Minibinder design against a diguanylate cyclase from Thermodesulfobacteriota

Target sequence: MPRPIVRETSEKHSPGLLNRYSLEEMLNRTIARANRGVVSSLLYMDLDNFKEVNDTVGHGVGDDVLITFAGQMKAAMRMEDIVFRLGGDEFAVLLDGMDCEEALNAAERMRAAIEGFRFELAGRVFTLSLSIGLIEIDGALTMGELLSESDAAMYRAKGQGKNRVAIAFEKGKPEP

Starting binder, 63 residues: MEELVKRAKEVLESLKNLPDAEIEREAYMWLYKEFKKGNVTKEEAIEFAKKLPKLIEEFIKNR

Here is the predicted structure of the unmutated complex.
Amino acid sequence: MPRPIVRETSEKHSPGLLNRYSLEEMLNRTIARANRGVVSSLLYMDLDNFKEVNDTVGHGVGDDVLITFAGQMKAAMRMEDIVFRLGGDEFAVLLDGMDCEEALNAAERMRAAIEGFRFELAGRVFTLSLSIGLIEIDGALTMGELLSESDAAMYRAKGQGKNRVAIAFEKGKPEP
Amino acid sequence: MEELVKRAKEVLESLKNLPDAEIEREAYMWLYKEFKKGNVTKEEAIEFAKKLPKLIEEFIKNR
Repeated sequence: MPRPIVRETSEKHSPGLLNRYSLEEMLNRTIARANRGVVSSLLYMDLDNFKEVNDTVGHGVGDDVLITFAGQMKAAMRMEDIVFRLGGDEFAVLLDGMDCEEALNAAERMRAAIEGFRFELAGRVFTLSLSIGLIEIDGALTMGELLSESDAAMYRAKGQGKNRVAIAFEKGKPEP
Repeated sequence: MEELVKRAKEVLESLKNLPDAEIEREAYMWLYKEFKKGNVTKEEAIEFAKKLPKLIEEFIKNR
């Protein structure tokens, strides 16, 4: 019976970021709060063209870029907002107490903060951007559905030209 | 879909005095709210969301 090595090894990634296991744990609590009337939102995010950075400068320097990116994202967030690294260049943000409208505004601030960031490596100028899937958490969806649909929205953002926010259109509780 | 385009243009006109980024955000929120009200299906909302960036760009260029 192997214990999930992911729990232990994933604790060693970027400073100030939590892992997928922690996201799942907190998301379950967030869903429970949503069933008691506290609406939240989940952002599922991917750094556009990050493979090109790693291919150019190697994974060690690529990780330094991710650390800088995390700092830029946190600067655009409330202190209580939580960023999770899901693996590679994928991230999630749990926006506690934000409905879809508030979350869209927050997601756009994060996207804009990353879009404005340029850096030069190996004689090349790189411009990062962020593709974001947004889903509201109102208690109607399971954790698996929330993750799947926010990921699908993020993938649509990539297909629509990257560097954008896409809203997941999923049934939830009727609007009051 | 032609009805949604017509409604979107009316919504954009009502937003004309806002900064460009706020126009874009409000247009996407309008579409989301129409979906939540049941006025558009999931499939219609996803498809229209693909068209909305161009509509917004043309509106901003021409105001």

The site on the cyclase combined helical surface (Cys100 to Glu108, and Glu149 to Gln160), strand residues (Glu136, and Arg164 to Ile167) and a loop (Ala168 to Gly172). The binder faced it with its second and third helices. All structures and effects here come from a prediction model and may not hold for real binding.

Each variant was made from, and compared with, the template, meaning the best design at that point. Mutations are always in the binder, and target residues are numbered 100 or higher.

1. F35L with A49S weakened predicted binding. In helix 2, Leu35 kept the contacts Phe35 had with target Phe169 and Glu170, and added Lys171. In helix 3, Ala49 had only grazed Gln160 and Phe169, whereas Ser49 rested on Phe169 and hydrogen-bonded to Gln160 through its backbone. These contacts did not explain the decline, and the starting design remained the template.

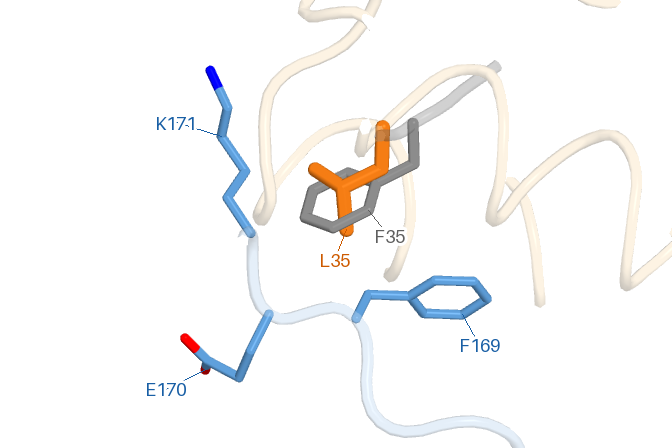
F35L beside target Phe169, Glu170 and Lys171, with the old side chain in gray, the new one in orange and the target in blue. These views use one predicted model apiece and draw its polar contacts as dashes; the text counts only contacts that most of the models share.

2. R25E and K42Y sent computed binding sharply down. The model could no longer place the binder reliably. Arg25 had lain against target Leu104 and Asn105, while Lys42, in helix 3, had formed salt bridges with Glu149 and Glu170. Both mutations removed positive charge near acidic surface, a plausible but unseparated cause. Neither was kept.

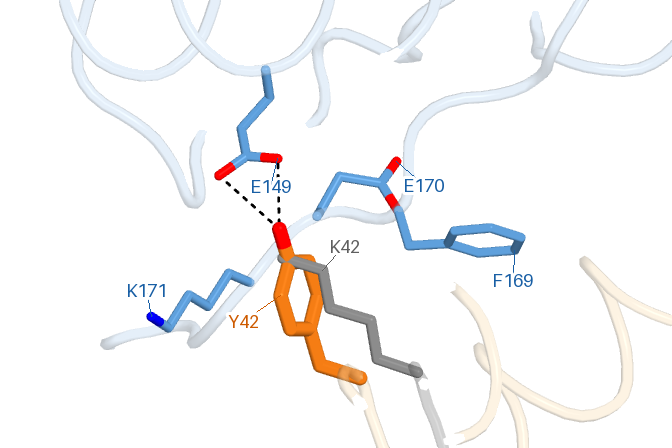
K42Y with target Glu149, Phe169, Glu170 and Lys171.

3. With Y32M, predicted binding was much weaker, and no dependable complex emerged. Tyr32 had set its ring against target Cys100, Ile167 and Phe169 and hydrogen-bonded to Glu136. Flexible methionine offers neither a flat face nor a hydroxyl, and probably could not brace this hydrophobic patch. Tyr32 stayed.

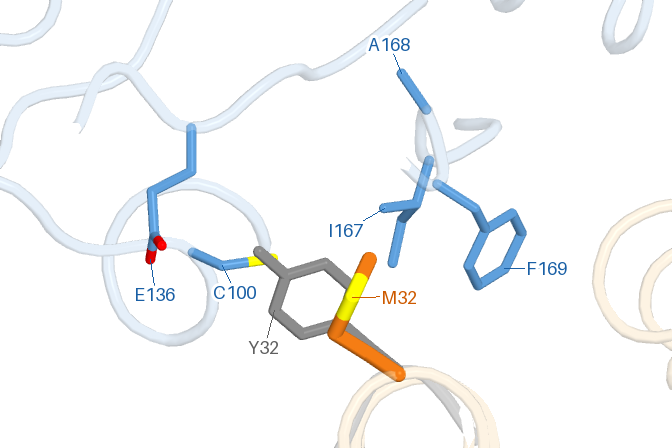
Y32M among target Cys100, Glu136, Ile167, Ala168 and Phe169.

4. R25Q left computed binding about where it was. Gln25 leaned on target Glu108 in place of Leu104 and Asn105. A positive charge therefore seemed dispensable here, at least with a neutral, polar replacement. The template kept Arg25.

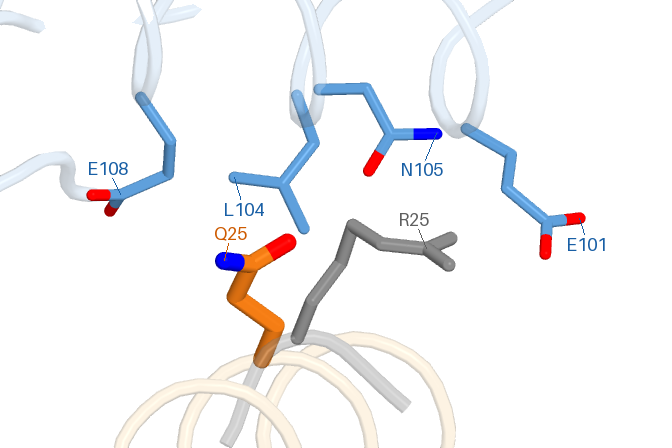
R25Q beside target Glu101, Leu104, Asn105 and Glu108.

5. Computed binding went down with M29F and A49S. Met29 had fitted against target Cys100, Glu101 and Leu104, but Phe29 reached only Glu101, and nearby Lys33 lost its salt bridge to that residue. Ser49 hydrogen-bonded to Gln160. A rigid ring may fit this helical surface less well than methionine, although A49S was also in variant 1 and could have contributed. Both were dropped.

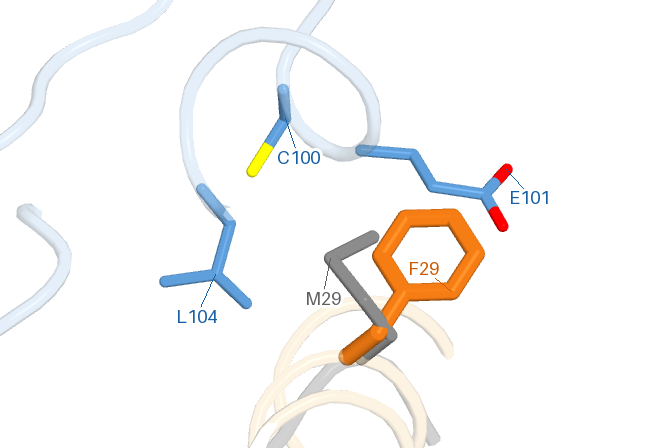
M29F with target Cys100, Glu101 and Leu104.

6. L31I made predicted binding stronger. Ile31 lay against target Phe169 just as Leu31 had. The visible gain was a helical turn away, where Tyr28 now settled on Ile167 and Phe169 and hydrogen-bonded to the Ile167 backbone, though Lys42 stopped packing against Glu170. Branching closer to the backbone may have let helix 2 sit better on the target strand. This variant became the template.

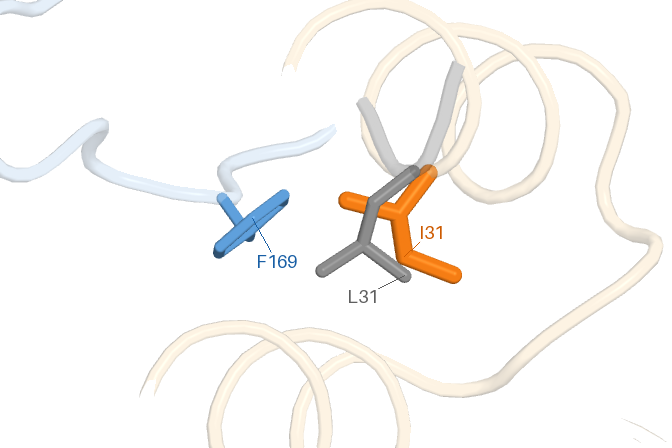
L31I next to target Phe169.

7. I31V together with A49G raised computed binding. Val31 still met target Phe169, while Gly49 gave up the contact Ala49 had there and merely brushed Gln160. Smaller residues may have left more room around the Phe169 ring, but the contacts showed no clear gain, and neither mutation was tested alone. Both entered the template.

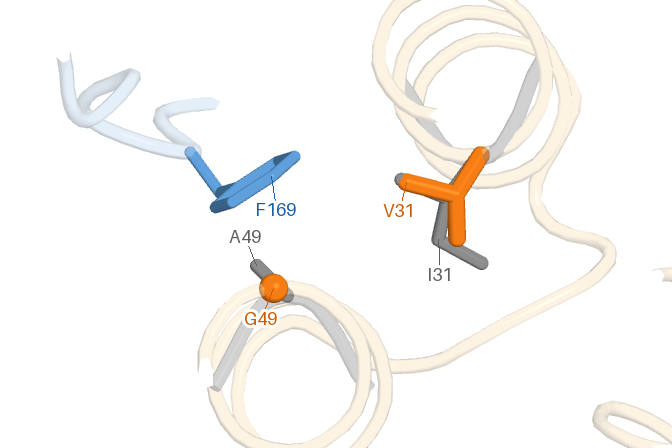
I31V and A49G around target Phe169.

8. K50Y made little difference to predicted binding. Tyr50, in helix 3, rested on target Gln160 as Lys50 had, and Glu24 gained a salt bridge with Arg164. The ring found no additional partner in this setting, and the template was unchanged.

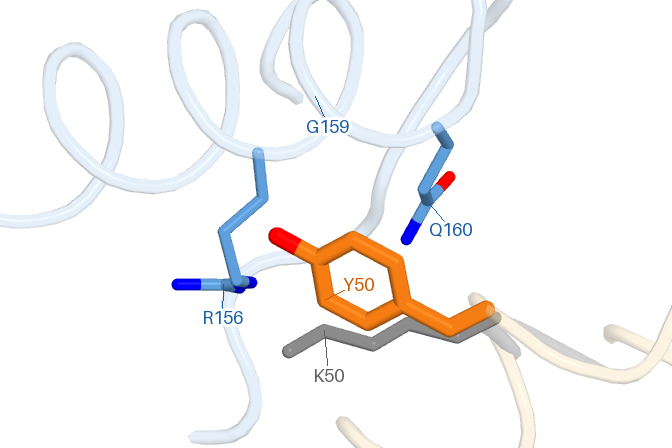
K50Y near target Arg156, Gly159 and Gln160.

9. Predicted binding was far weaker with R25K and F35Y. Lys25 preserved the contact with target Leu104 and the hydrogen bond to Asn105 that Arg25 had in the template, but lost Glu108. Tyr35 stayed on Phe169 and Glu170, and traded packing on Lys171 for hydrogen bonds to the backbone of Glu170 and Lys171. Such modest changes did not account for so large a fall. Neither mutation was carried forward.

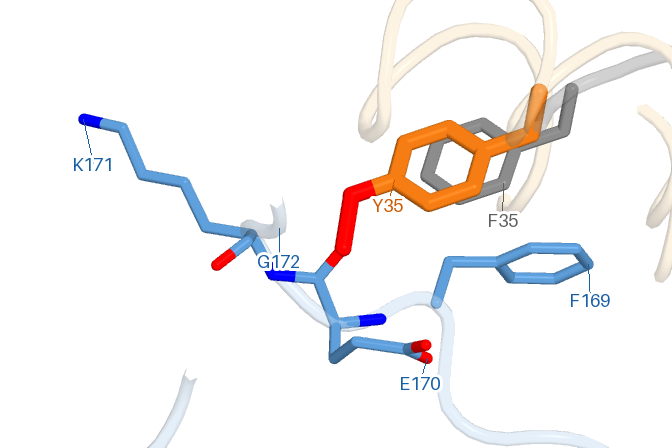
F35Y along target Phe169, Glu170, Lys171 and Gly172.

10. Y28N combined with F35Y lowered computed binding greatly. Tyr28 had covered target Leu104, Ala166, Ile167 and Phe169 and bonded to the Ile167 backbone, whereas short Asn28 hardly reached Val165 and Ile167. Tyr35 again bonded to the loop backbone, now at Phe169 and Glu170. Glu170 exchanged Lys42 for Lys36 and Tyr32, Glu24 paired with Arg164, and Lys50 left Gln160. Lost coverage at position 28 was a likely cost, but F35Y, shared with variant 9, was also suspect. The template stood.

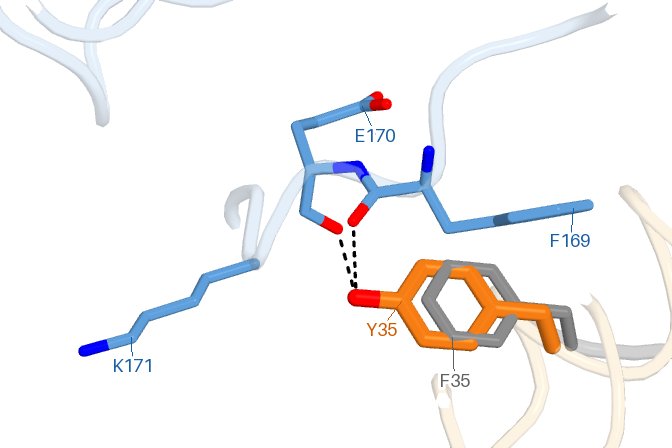
F35Y with target Phe169, Glu170 and Lys171.

11. F35V and K50L brought a steep fall in computed binding. No trustworthy pose was found. Phe35 had spanned target Phe169 to Lys171, and Lys50 had lain on Gln160. Valine may be too short to cover the loop, and leucine may suit the polar Gln160 poorly, but the two effects could not be separated. Both were discarded.

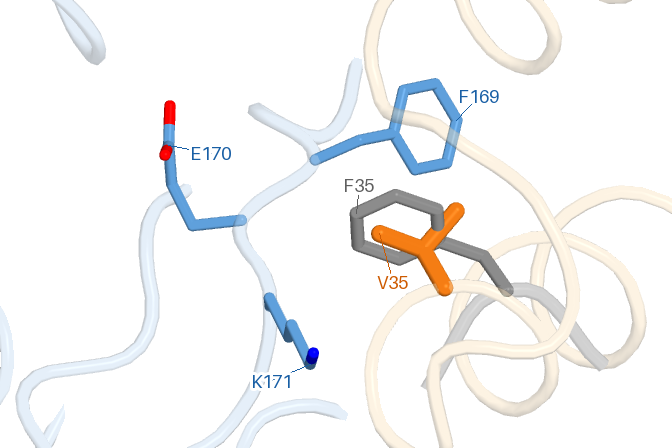
F35V facing target Phe169, Glu170 and Lys171.

12. With Y28R and K50Y, computed binding went up. Arg28 gave up the hydrophobic contacts of Tyr28 and hydrogen-bonded to target Gln160 and the Val165 backbone. It lay near the like-charged Arg164, which Glu24 now paired with, perhaps offsetting the repulsion. Tyr50 spread from Gln160 onto Arg156 and Gly159, Pro53 met Arg164, and Arg25 packed on Asn105. Glu26 moved away from like-charged Glu101, while the Tyr32 bond to Glu136 and the Lys36 bridge to Asp138 were lost. Since K50Y alone had changed little, the gain appeared to need Arg28, possibly working with Tyr50. This became the template.

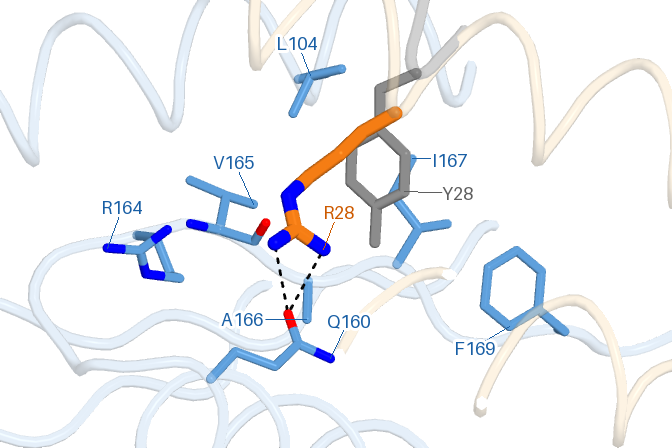
Y28R with target Leu104, Gln160, Arg164, Val165, Ala166, Ile167 and Phe169.

13. Restoring two starting residues, R28Y and V31L, gave weaker predicted binding. Tyr28 lacked the hydrogen bonds of Arg28 and only skimmed target Gln160, Arg164 and Ile167. Leu31 remained on Phe169, the Gly49 backbone bonded to Gln160, and Glu26 again approached Glu101. Tyr28 had also been poorly engaged alongside Leu31 at the start, so either reversion could have mattered. The template kept Arg28 and Val31.

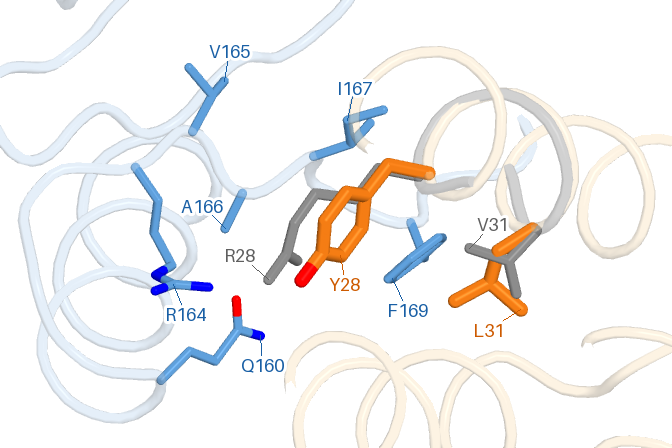
R28Y and V31L near target Gln160, Arg164, Val165, Ala166, Ile167 and Phe169.

14. E24L made predicted binding much weaker. The helix 2 salt bridge to target Arg164 disappeared, and Leu24 found no lasting partner. Arg28 left Gln160 and Arg164 for a salt bridge with Glu108, Arg25 lost Glu108, and Glu26 neared Glu101. This suggested that Glu24 both bound Arg164 and made room electrostatically for Arg28 beside it. Glu24 was retained.

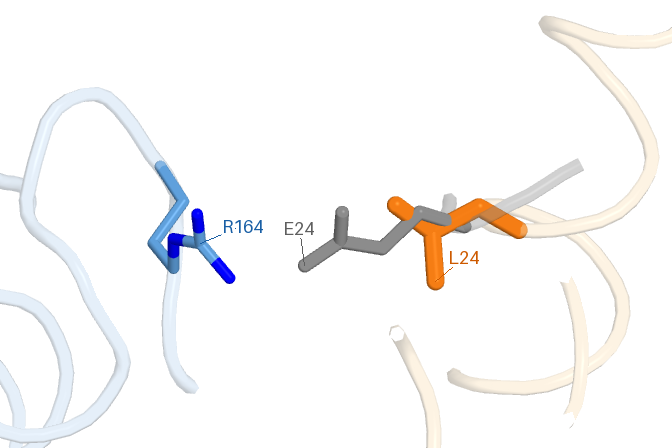
E24L opposite target Arg164.

15. Computed binding held roughly level with K36R and K42R. Lys36, in helix 2, had been marginal, while Arg36 formed salt bridges with target Glu136 and Asp138. Arg42 kept the Glu149 bridge and the Phe169 contact and bonded to the Phe169 backbone, but lost the Glu170 bridge and approached positive Arg156. Gains and losses may have cancelled. Both lysines stayed in the template.

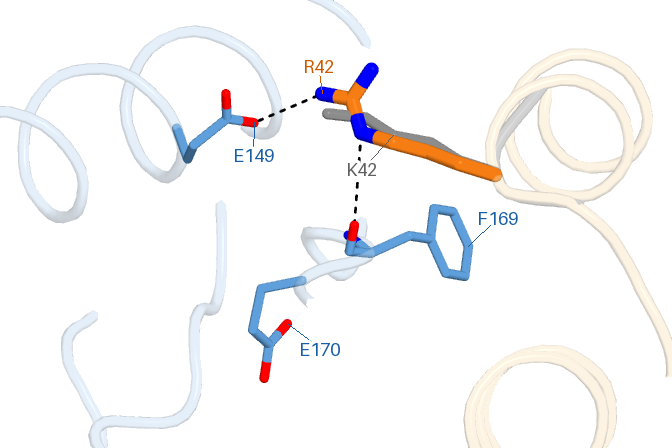
K42R with target Glu149, Phe169 and Glu170.

16. Y50Q reduced computed binding. Tyr50 had lain across target Arg156, Gly159 and Gln160, but Gln50 made only fleeting contact with Gln160. Glycine leaves a flat spot on a helix, which a broad ring probably covered better in this template. Tyr50 was kept.

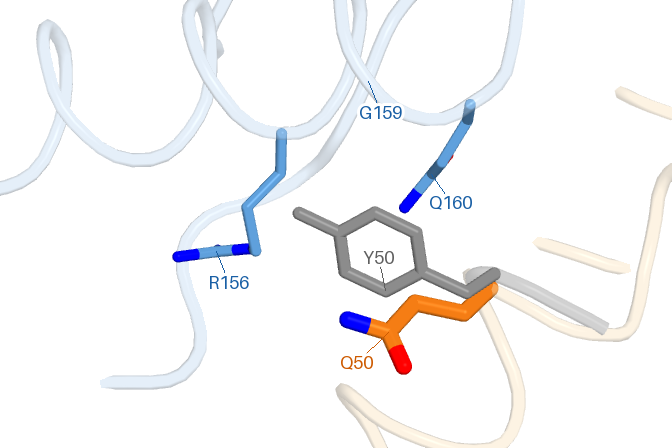
Y50Q beside target Arg156, Gly159 and Gln160.

17. E24A plus A45G left predicted binding far weaker. Ala24 could not pair with target Arg164, and, as in variant 14, Arg28 lost Gln160 while Glu26 neared Glu101. In helix 3, Gly45 all but lost the contact Ala45 had with Phe169. Phe35 came off Lys171, although Lys36 regained Asp138. Losing Glu24 could have been enough, so the cost of A45G remained unknown. Neither was adopted.

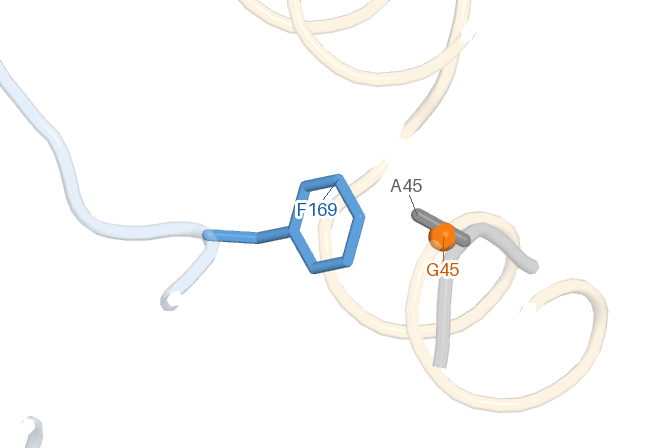
A45G next to target Phe169.

The best design was variant 12, which differed from the start by Y28R, L31V, A49G and K50Y. Its predicted binding was far stronger than that of the starting design, and its interface was modelled with confidence.

Final binder: MEELVKRAKEVLESLKNLPDAEIEREARMWVYKEFKKGNVTKEEAIEFGYKLPKLIEEFIKNR

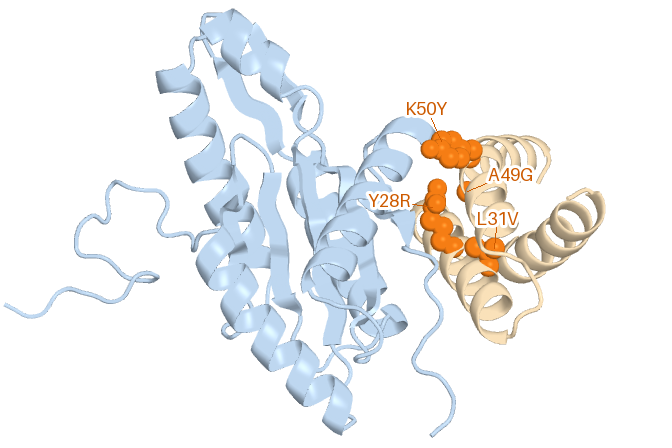
The final complex, with the target in pale blue, the binder in pale orange and the side chains that differ from the start as orange spheres.

The predictions favored a binder that enclosed target Phe169, using aromatic Tyr32 and Phe35, small Val31 and Ala45, and Ile46. Position 31 did better with a beta-branched residue than with leucine, and glycine at 49 accompanied one improvement. Flexible Met29 covered Cys100, Glu101 and Leu104.

Around that core, the model favored an acid at 24 for Arg164, together with a long hydrogen-bond donor, Arg28, for Gln160 and the Val165 backbone. In that setting it preferred an aromatic ring at 50 over Arg156, Gly159 and Gln160. Lys33 and Lys42 supplied positive charge for Glu101, Glu149 and Glu170, while position 25 tolerated glutamine in the starting design.

The clearest changes to avoid, by these predictions, were methionine at 32, loss of the acid at 24 and glutamine at 50. Every variant that replaced Phe35, put serine at 49 or removed the charge at 42 also had weaker predicted binding, though each carried a second mutation. Extra hydrogen bonds or salt bridges did not by themselves ensure a computed gain.